# Minibinder variants against a (d)CMP kinase

A leucine lay on a helix of the target, a (d)CMP kinase from the FCB group of bacteria, amid a run of glutamates and arginines. Together with a methionine and an isoleucine it formed a small hydrophobic patch, which a 68-residue minibinder covered with two helices. Every structure and outcome described here was computed, and none was measured.

Target sequence: MRLVTISGLPGSGTSTLCRALEAETKWVYLNTGQVFRELAAEAGLSLQVYGRQAEADAAIDRQLDARMVQLACQAEQGCVLEGRLMGWMAQRRQLVALKVWLHADIEIRTQRVSAREDQTREQAMAAILEREESERLRYATHHDIDLADMSIYDLVLDSDQTNANRLCNQVLMALGQG

Starting binder: MSFLEEKARAFDYLMRFGSGPDLERAVRAILRVIARYARRSGDPEVYREYLRLRARIRREYAEYLRRQ

In silico complex, binder last:
């Protein structure tokens, strides 16, 4: 199996897991945030303006998904796709992929974002909530997706109790079995 | 855990451990996200649950402020 999708809410540790997977596999690592920023730049828009357009226009999210799939197909060794919707997109496009959700409680996610961004606990929680709300609106409106529905994921892992190396090994074992 | 239950837990966390000048911003963010969720759901039962949670948050936060 040459494709893994890593999804989770802000502060769940998805980027750390993806970097560990990249280091172990030497696969291409693609982050939806990075690709979204590239699309905004290609459109000549600030990220803020482009994001507001994405909330109003499903075509922008479809463009992002198509670009992610195109880049993944170009990755000869394999690809790690990081994104909230990447498991759902792989499912709906019938891609052969290991779909992983990385869970962490909001308290832990707040602590991690606070430390990473040098913010108070209160600032981090507010930012997490504002971002989650904006993304849930876009996903429900444009994709008819409930992020709480875990049924599509091959693995649901808990980063509250387990470090990135152990989580990485669990994903590698599942990739080798597939 | 439902969306509203998760947000109730977030509020409880703030009341146990939160402090400082940004606490009100975080509480207001919780109130905004649950209100928006309830309005968009279109489900009367979700809206009733939202009203109960909003009332609880307002009451408990006011009580927290009085203890300061």
């Amino acid at each position: 199996m040459r494709l893994v999708t890593i999804s989770g809410l802000p502060g769940s540790g998805t980027s750390t897991l993806c970097r560990a997977l990249e280091a172990e596999t030497k696969w291409v690592y693609l982050n939806t945030g990075q690709v979204f920023r590239e699309l905004a730049a290609e459109a000549g828009l600030s990220l803020q303006v482009y994001g507001r357009q994405a909330e109003a226009d499903a075509a922008i999210d479809r463009q992002l998904d198509a670009r992610m799939v195109q880049l993944a197909c170009q990755a000869e060794q394999g690809c790690v796709l990081e994104g909230r919707l990447m498991g759902w997109m792989a499912q709906r496009r019938q891609l052969v992929a290991l779909k992983v959700w990385l869970h962490a409680d909001i308290e832990i996610r707040t602590q991690r974002v606070s430390a990473r961004e040098d913010q108070t606990r209160e600032q981090a929680m507010a930012a997490i909530l504002e971002r989650e709300e904006s993304e849930r609106l876009r996903y429900a409106t444009h994709h008819d997706i409930d992020l709480a529905d875990m049924s599509i994921y091959d693995l649901v892992l808990d980063s509250d109790q387990t470090n990135a190396n152990r989580l990485c090994n669990q994903v590698l074992m599942a990739l080798g079995q597939g | 855990m439902s969306f509203l239950e998760e947000k109730a837990r977030a509020f409880d966390y703030l009341m146990r451990f939160g402090s400082g000048p940004d606490l009100e911003r975080a509480v207001r963010a919780i109130l905004r996200v649950i209100a928006r969720y309830a309005r968009r759901s279109g489900d009367p039962e979700v809206y009733r649950e939202y009203l109960r949670l909003r009332a609880r948050i307002r009451r408990e936060y006011a009580e927290y402020l009085r203890r300061q």

Each mutant was made from and compared with the reference, meaning the best design up to that point, initially the starting binder.

(1) A10Q lengthened an alanine in the binder's first helix that rested against target Ile106 and Met125. Predicted affinity decreased sharply. No reliable complex emerged, probably because the space against these hydrophobic residues was too tight for a longer, polar side chain.

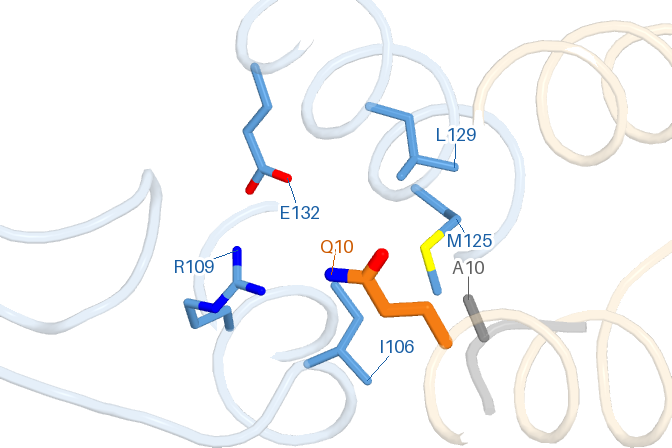
A10Q near target Ile106, Met125 and Leu129, with the old side chain gray, the new one orange and target residues blue. Each close-up shows one of several predicted models, with close polar atoms joined by dashes; the text follows the consensus of the predictions, so the two can differ.

(2) R40D reversed the charge of a second-helix residue that had no lasting contact with the target. This mutant was a better predicted binder and became the reference. Asp40 only grazed target Arg136 and Ala140, while binder Phe3 gained contact with target Glu132 and binder Arg36 lost its salt bridge to Glu133. Replacing a positive charge near Arg136 with a negative one may have supplied the benefit.

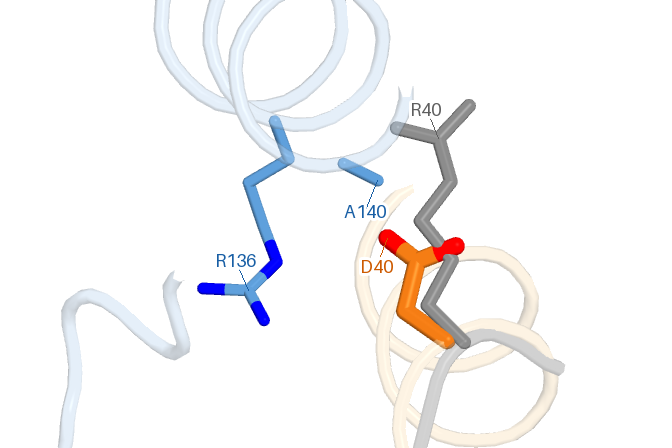
R40D beside target Arg136 and Ala140, with the old binder laid onto the new pose.

(3) L23F put an aromatic ring where the second helix's leucine leaned on target Glu122. The mutation was expected to hurt. Phe23 hardly reached Glu122, and binder Tyr13 lost its hydrogen bond to target Arg121, although Tyr13 and Leu14 gained contacts with target Thr110 and Glu122, respectively. The rigid ring perhaps fitted less well than a flexible chain.

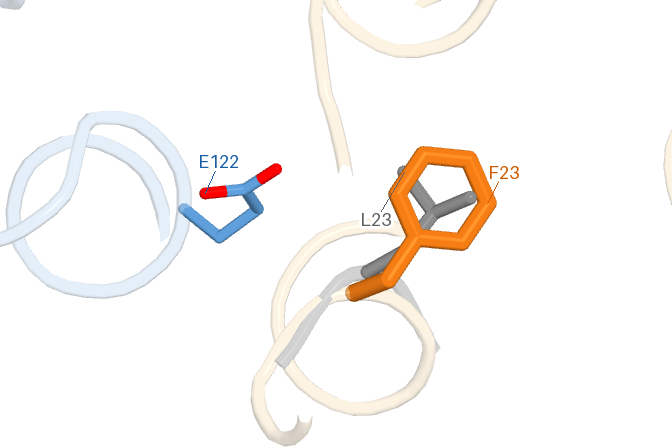
L23F beside target Glu122.

(4) V33D placed an acid in the second helix, where valine had touched target Leu129 and Glu133. The result was a far poorer predicted binder, with no dependable pose. A carboxylate here would likely lose water against the leucine while being repelled by the glutamate.

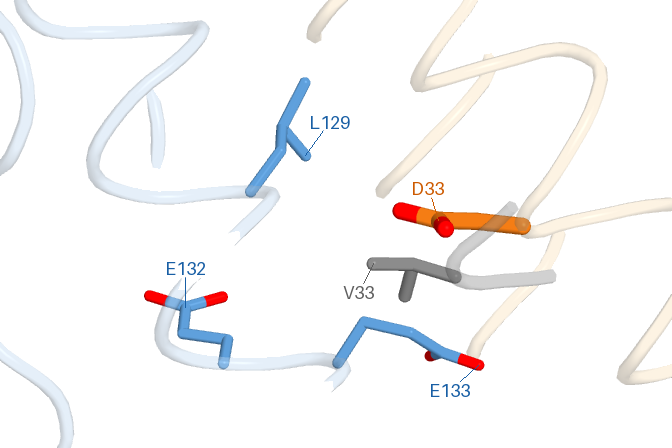
V33D with target Leu129, Glu132 and Glu133.

(5) F3N and D22V were made together. Binder Phe3 had lain against target Glu132 and Arg136, while Asp22 had touched target Glu122 and hydrogen-bonded to Gln123. Predicted affinity decreased greatly, and the binder could not be placed with confidence. Losing contacts at both ends of the interface may explain this, but the two effects were not separated.

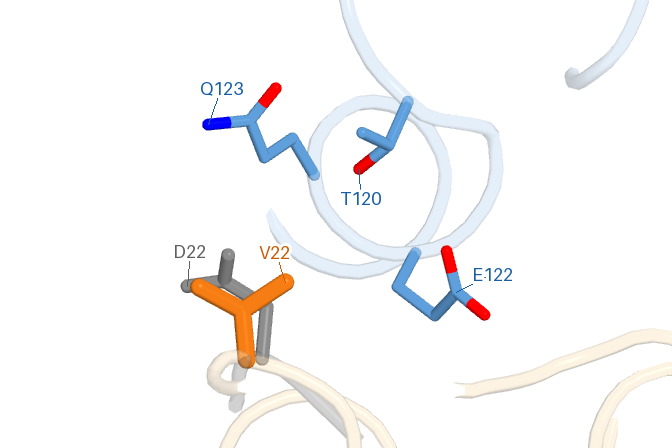
D22V with target Thr120, Glu122 and Gln123.

(6) F3Y added a hydroxyl to the first-helix ring that contacted target Glu132 and Arg136. Predicted affinity increased, and the mutation was kept alongside R40D. Tyr3 still lay on Glu132 and now hydrogen-bonded to it, while binder Asp40 formed a salt bridge with target Arg136. Either polar interaction could have contributed.

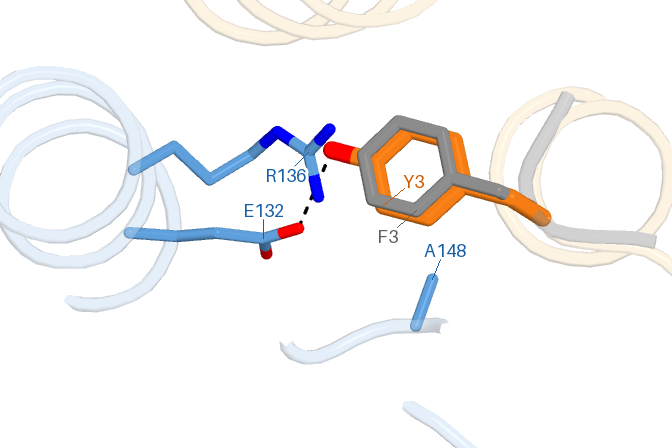
F3Y with target Glu132, Arg136 and Ala148.

(7) L23R introduced a positive charge where binder Leu23 met target Glu122. Predicted affinity was essentially unchanged, so leucine stayed. Arg23 merely brushed Glu122 and formed no salt bridge, though the backbone of binder Gly18 gained a hydrogen bond to that glutamate. Binder Tyr13 and Leu14 changed contacts just as with L23F, suggesting that the lost Tyr13 hydrogen bond did not by itself explain that earlier decrease.

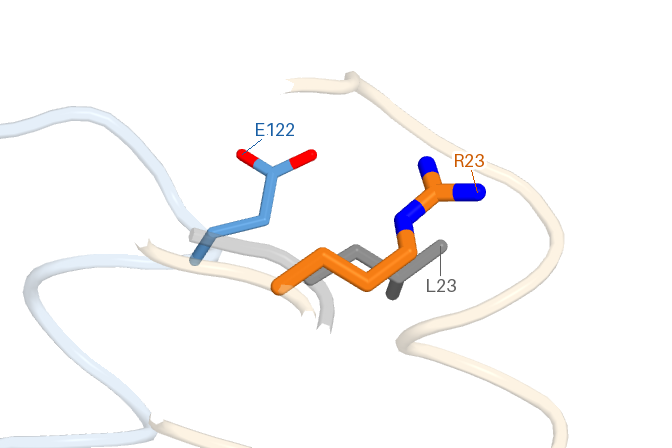
L23R beside target Glu122.

(8) Y3W and Y13E replaced two tyrosines of the first helix. Tyr3 had hydrogen-bonded to target Glu132, and Tyr13 had nestled among target Glu107, Arg121 and Met125, hydrogen-bonding to the arginine. The pair was expected to hurt badly and gave no trustworthy complex. Exchanging a well-packed ring for an acid next to Glu107 was a plausible cause, although the larger tryptophan may also have mattered.

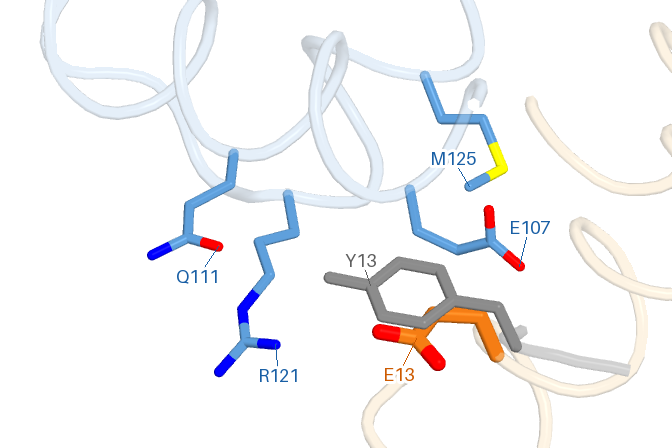
Y13E among target Glu107, Gln111, Arg121 and Met125.

(9) R25P and A29V altered neighboring turns of the second helix. Arg25 had touched target Ala126 and formed a salt bridge with Glu130, while Ala29 had contacted only target Leu129. Together they made a better predicted binder, and both entered the reference. Pro25 made no persistent contact, but Val29 spanned target Ala126, Leu129 and Glu130. Binder Tyr13 and Leu14 gained contacts with target Thr110 and Glu122, whereas binder Tyr3 let go of Glu132 and binder Ala26 of Ala126. Fuller packing around Leu129 may have outweighed the losses, though neither mutation was tested alone.

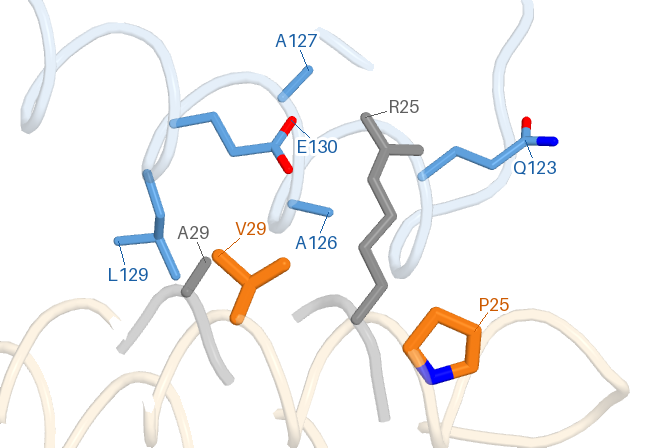
A29V and R25P near target Ala126, Leu129 and Glu130.

(10) S19R changed a binder loop residue that made a backbone hydrogen bond to target Glu122, and R32L removed a second-helix arginine paired with target Glu130 and Glu133. A large decrease in predicted affinity followed, and no pose was reliable. Leucine could not balance those two acids, which may account for the result, but a disturbed loop was also possible.

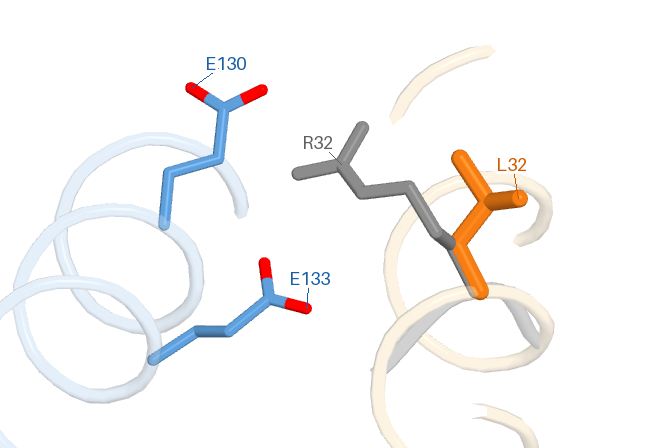
R32L with target Glu130 and Glu133, the mutant laid onto the earlier design's pose.

(11) D22A and Y37Q both lay in the second helix. Asp22 had hydrogen-bonded to target Thr120 and Gln123, and Tyr37 had rested on target Arg136. The pair was expected neither to help nor to hurt and was not kept. Ala22 touched only target Glu122, while Gln37 stayed on Arg136 and hydrogen-bonded to Glu133. Among other shifts, binder Lys7 lost its salt bridge to target Glu132, and binder Asp40 came near the like-charged Glu133. The Asp22 hydrogen bonds seemed dispensable, unless Gln37 compensated for them.

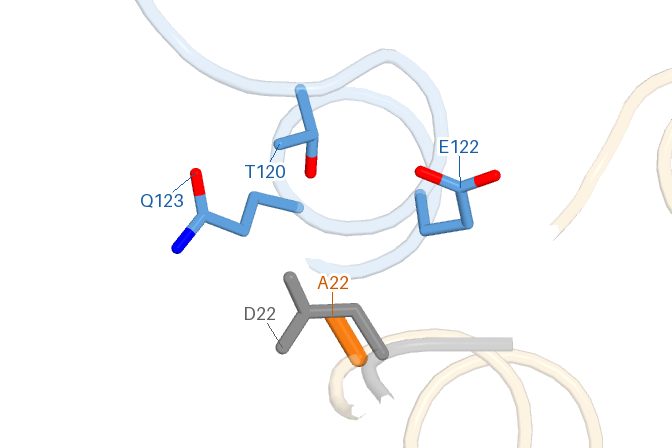
D22A with target Thr120, Glu122 and Gln123.

(12) F17E replaced a ring at the end of the first helix that lay on target Arg121, and D22Y replaced the aspartate contacting target Thr120, Glu122 and Gln123. Predicted affinity held about level, and the reference stood. Glu17 retained both the packing and a backbone hydrogen bond to Arg121, while Tyr22 leaned on Gln123. Binder Arg16 took over from Arg9 in pairing with target Glu107. These preserved and exchanged contacts probably kept the balance.

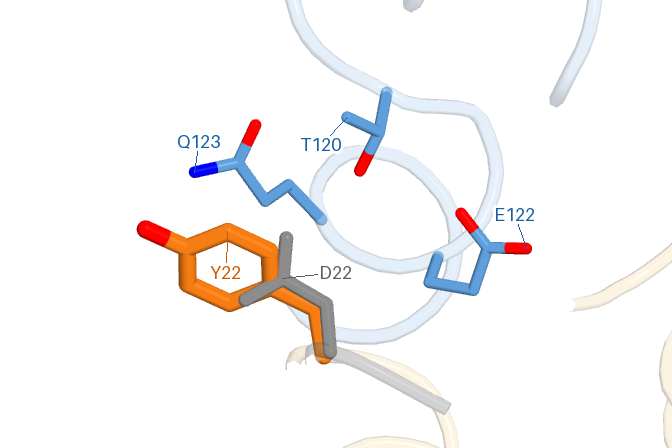
D22Y with target Thr120, Glu122 and Gln123.

(13) F17Y added a hydroxyl to the binder ring against target Arg121, and E24D shortened a second-helix acid with no stable target contact. This was a comparable predicted binder and was not carried forward. Tyr17 made the same contacts as phenylalanine and Asp24 remained unengaged, as might be expected of such conservative changes.

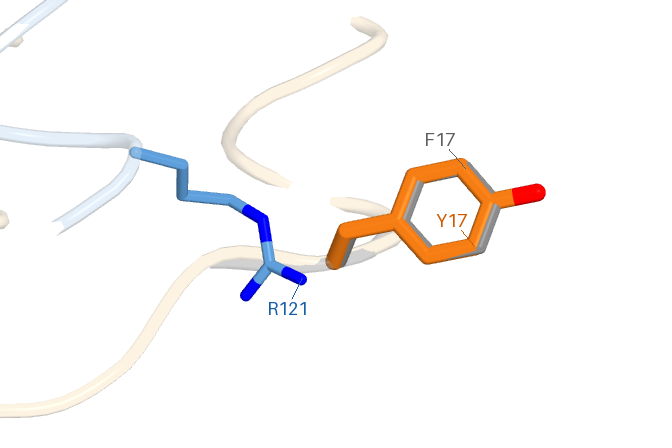
F17Y beside target Arg121.

(14) Y37W enlarged the second-helix ring lying on target Arg136. It made little difference to predicted affinity, and tyrosine was retained. Trp37 met the same arginine and nothing new, so either ring apparently gave it enough surface.

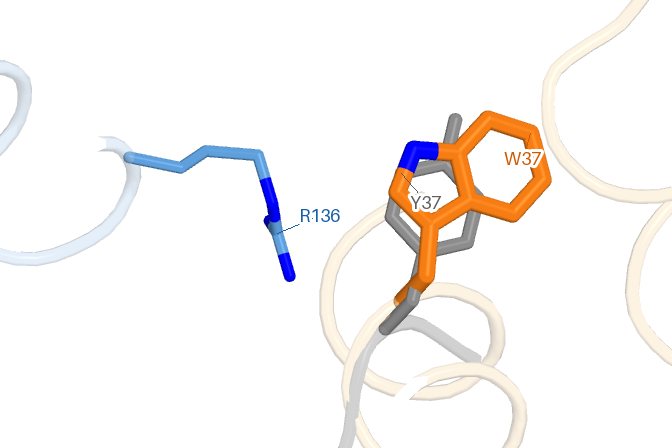
Y37W beside target Arg136.

(15) I30L moved the branch point of a second-helix side chain touching target Leu129. No clear change in affinity was predicted, and the reference remained. Leu30 preserved the contact, and binder Val33 regained its own with Leu129. The patch seemed to accept either isomer.

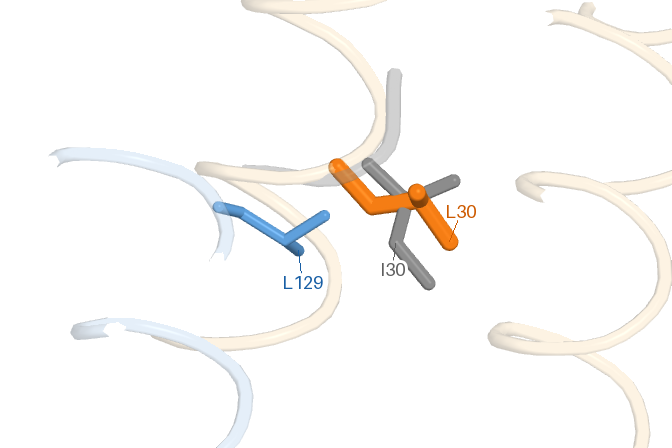
I30L beside target Leu129.

(16) Y13R and R32Y exchanged residue types between the binder's helices. Tyr13 had sat among target Glu107, Thr110, Arg121 and Met125, and Arg32 had bridged target Glu130 and Glu133. The mutant was a much poorer predicted binder, without a credible pose. Loss of the ring's packing, the salt bridges or both was the likely cause. This agreed with mutants 8 and 10, though neither position was ever changed alone.

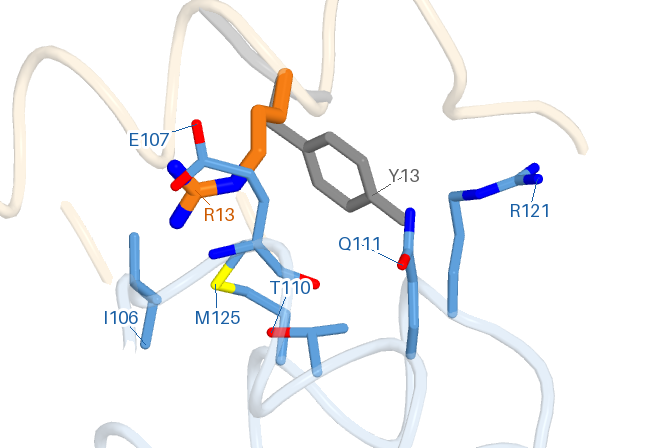
Y13R near target Glu107, Thr110, Arg121 and Met125, the mutant laid onto the earlier design's pose.

The best design was mutant 9, which carried F3Y, R25P, A29V and R40D and was a far better predicted binder than the start.

Final binder: MSYLEEKARAFDYLMRFGSGPDLEPAVRVILRVIARYARDSGDPEVYREYLRLRARIRREYAEYLRRQ

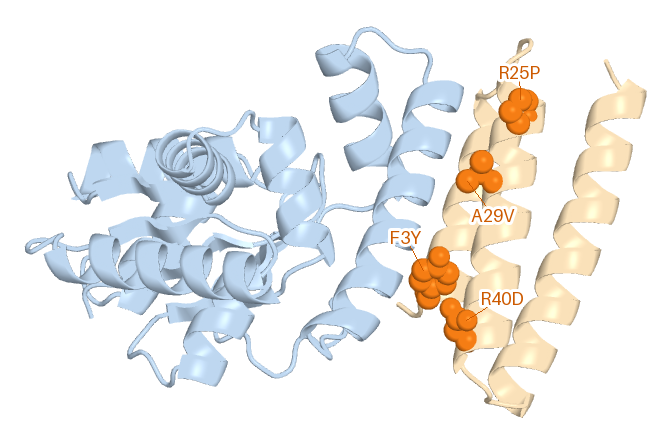
The final complex, with the target pale blue, the binder pale orange and side chains that differ from the start as orange spheres.

Overall, the predictions favored close nonpolar packing over target Ile106, Met125 and Leu129. In the binder, this meant a small residue at position 10, valines at 29 and 33, and isoleucine or leucine at 30. Around that center they favored complementary charges, with an acid at 40 near target Arg136 and, judging only from paired mutations, Arg32 facing target Glu130 and Glu133. Similar paired evidence supported keeping the binder's Tyr13 ring against target Arg121 and Met125. Tyrosine was preferred to phenylalanine at position 3, although its hydrogen bond did not persist.

Binder positions 17 and 37 tolerated both aromatic and polar residues, and position 22 accepted alanine or tyrosine in the pairs tested. The predictions argued against a long polar side chain at 10, an acid at 33, phenylalanine at 23, and combinations that removed Tyr13, Arg32, or the ring at 3 together with Asp22.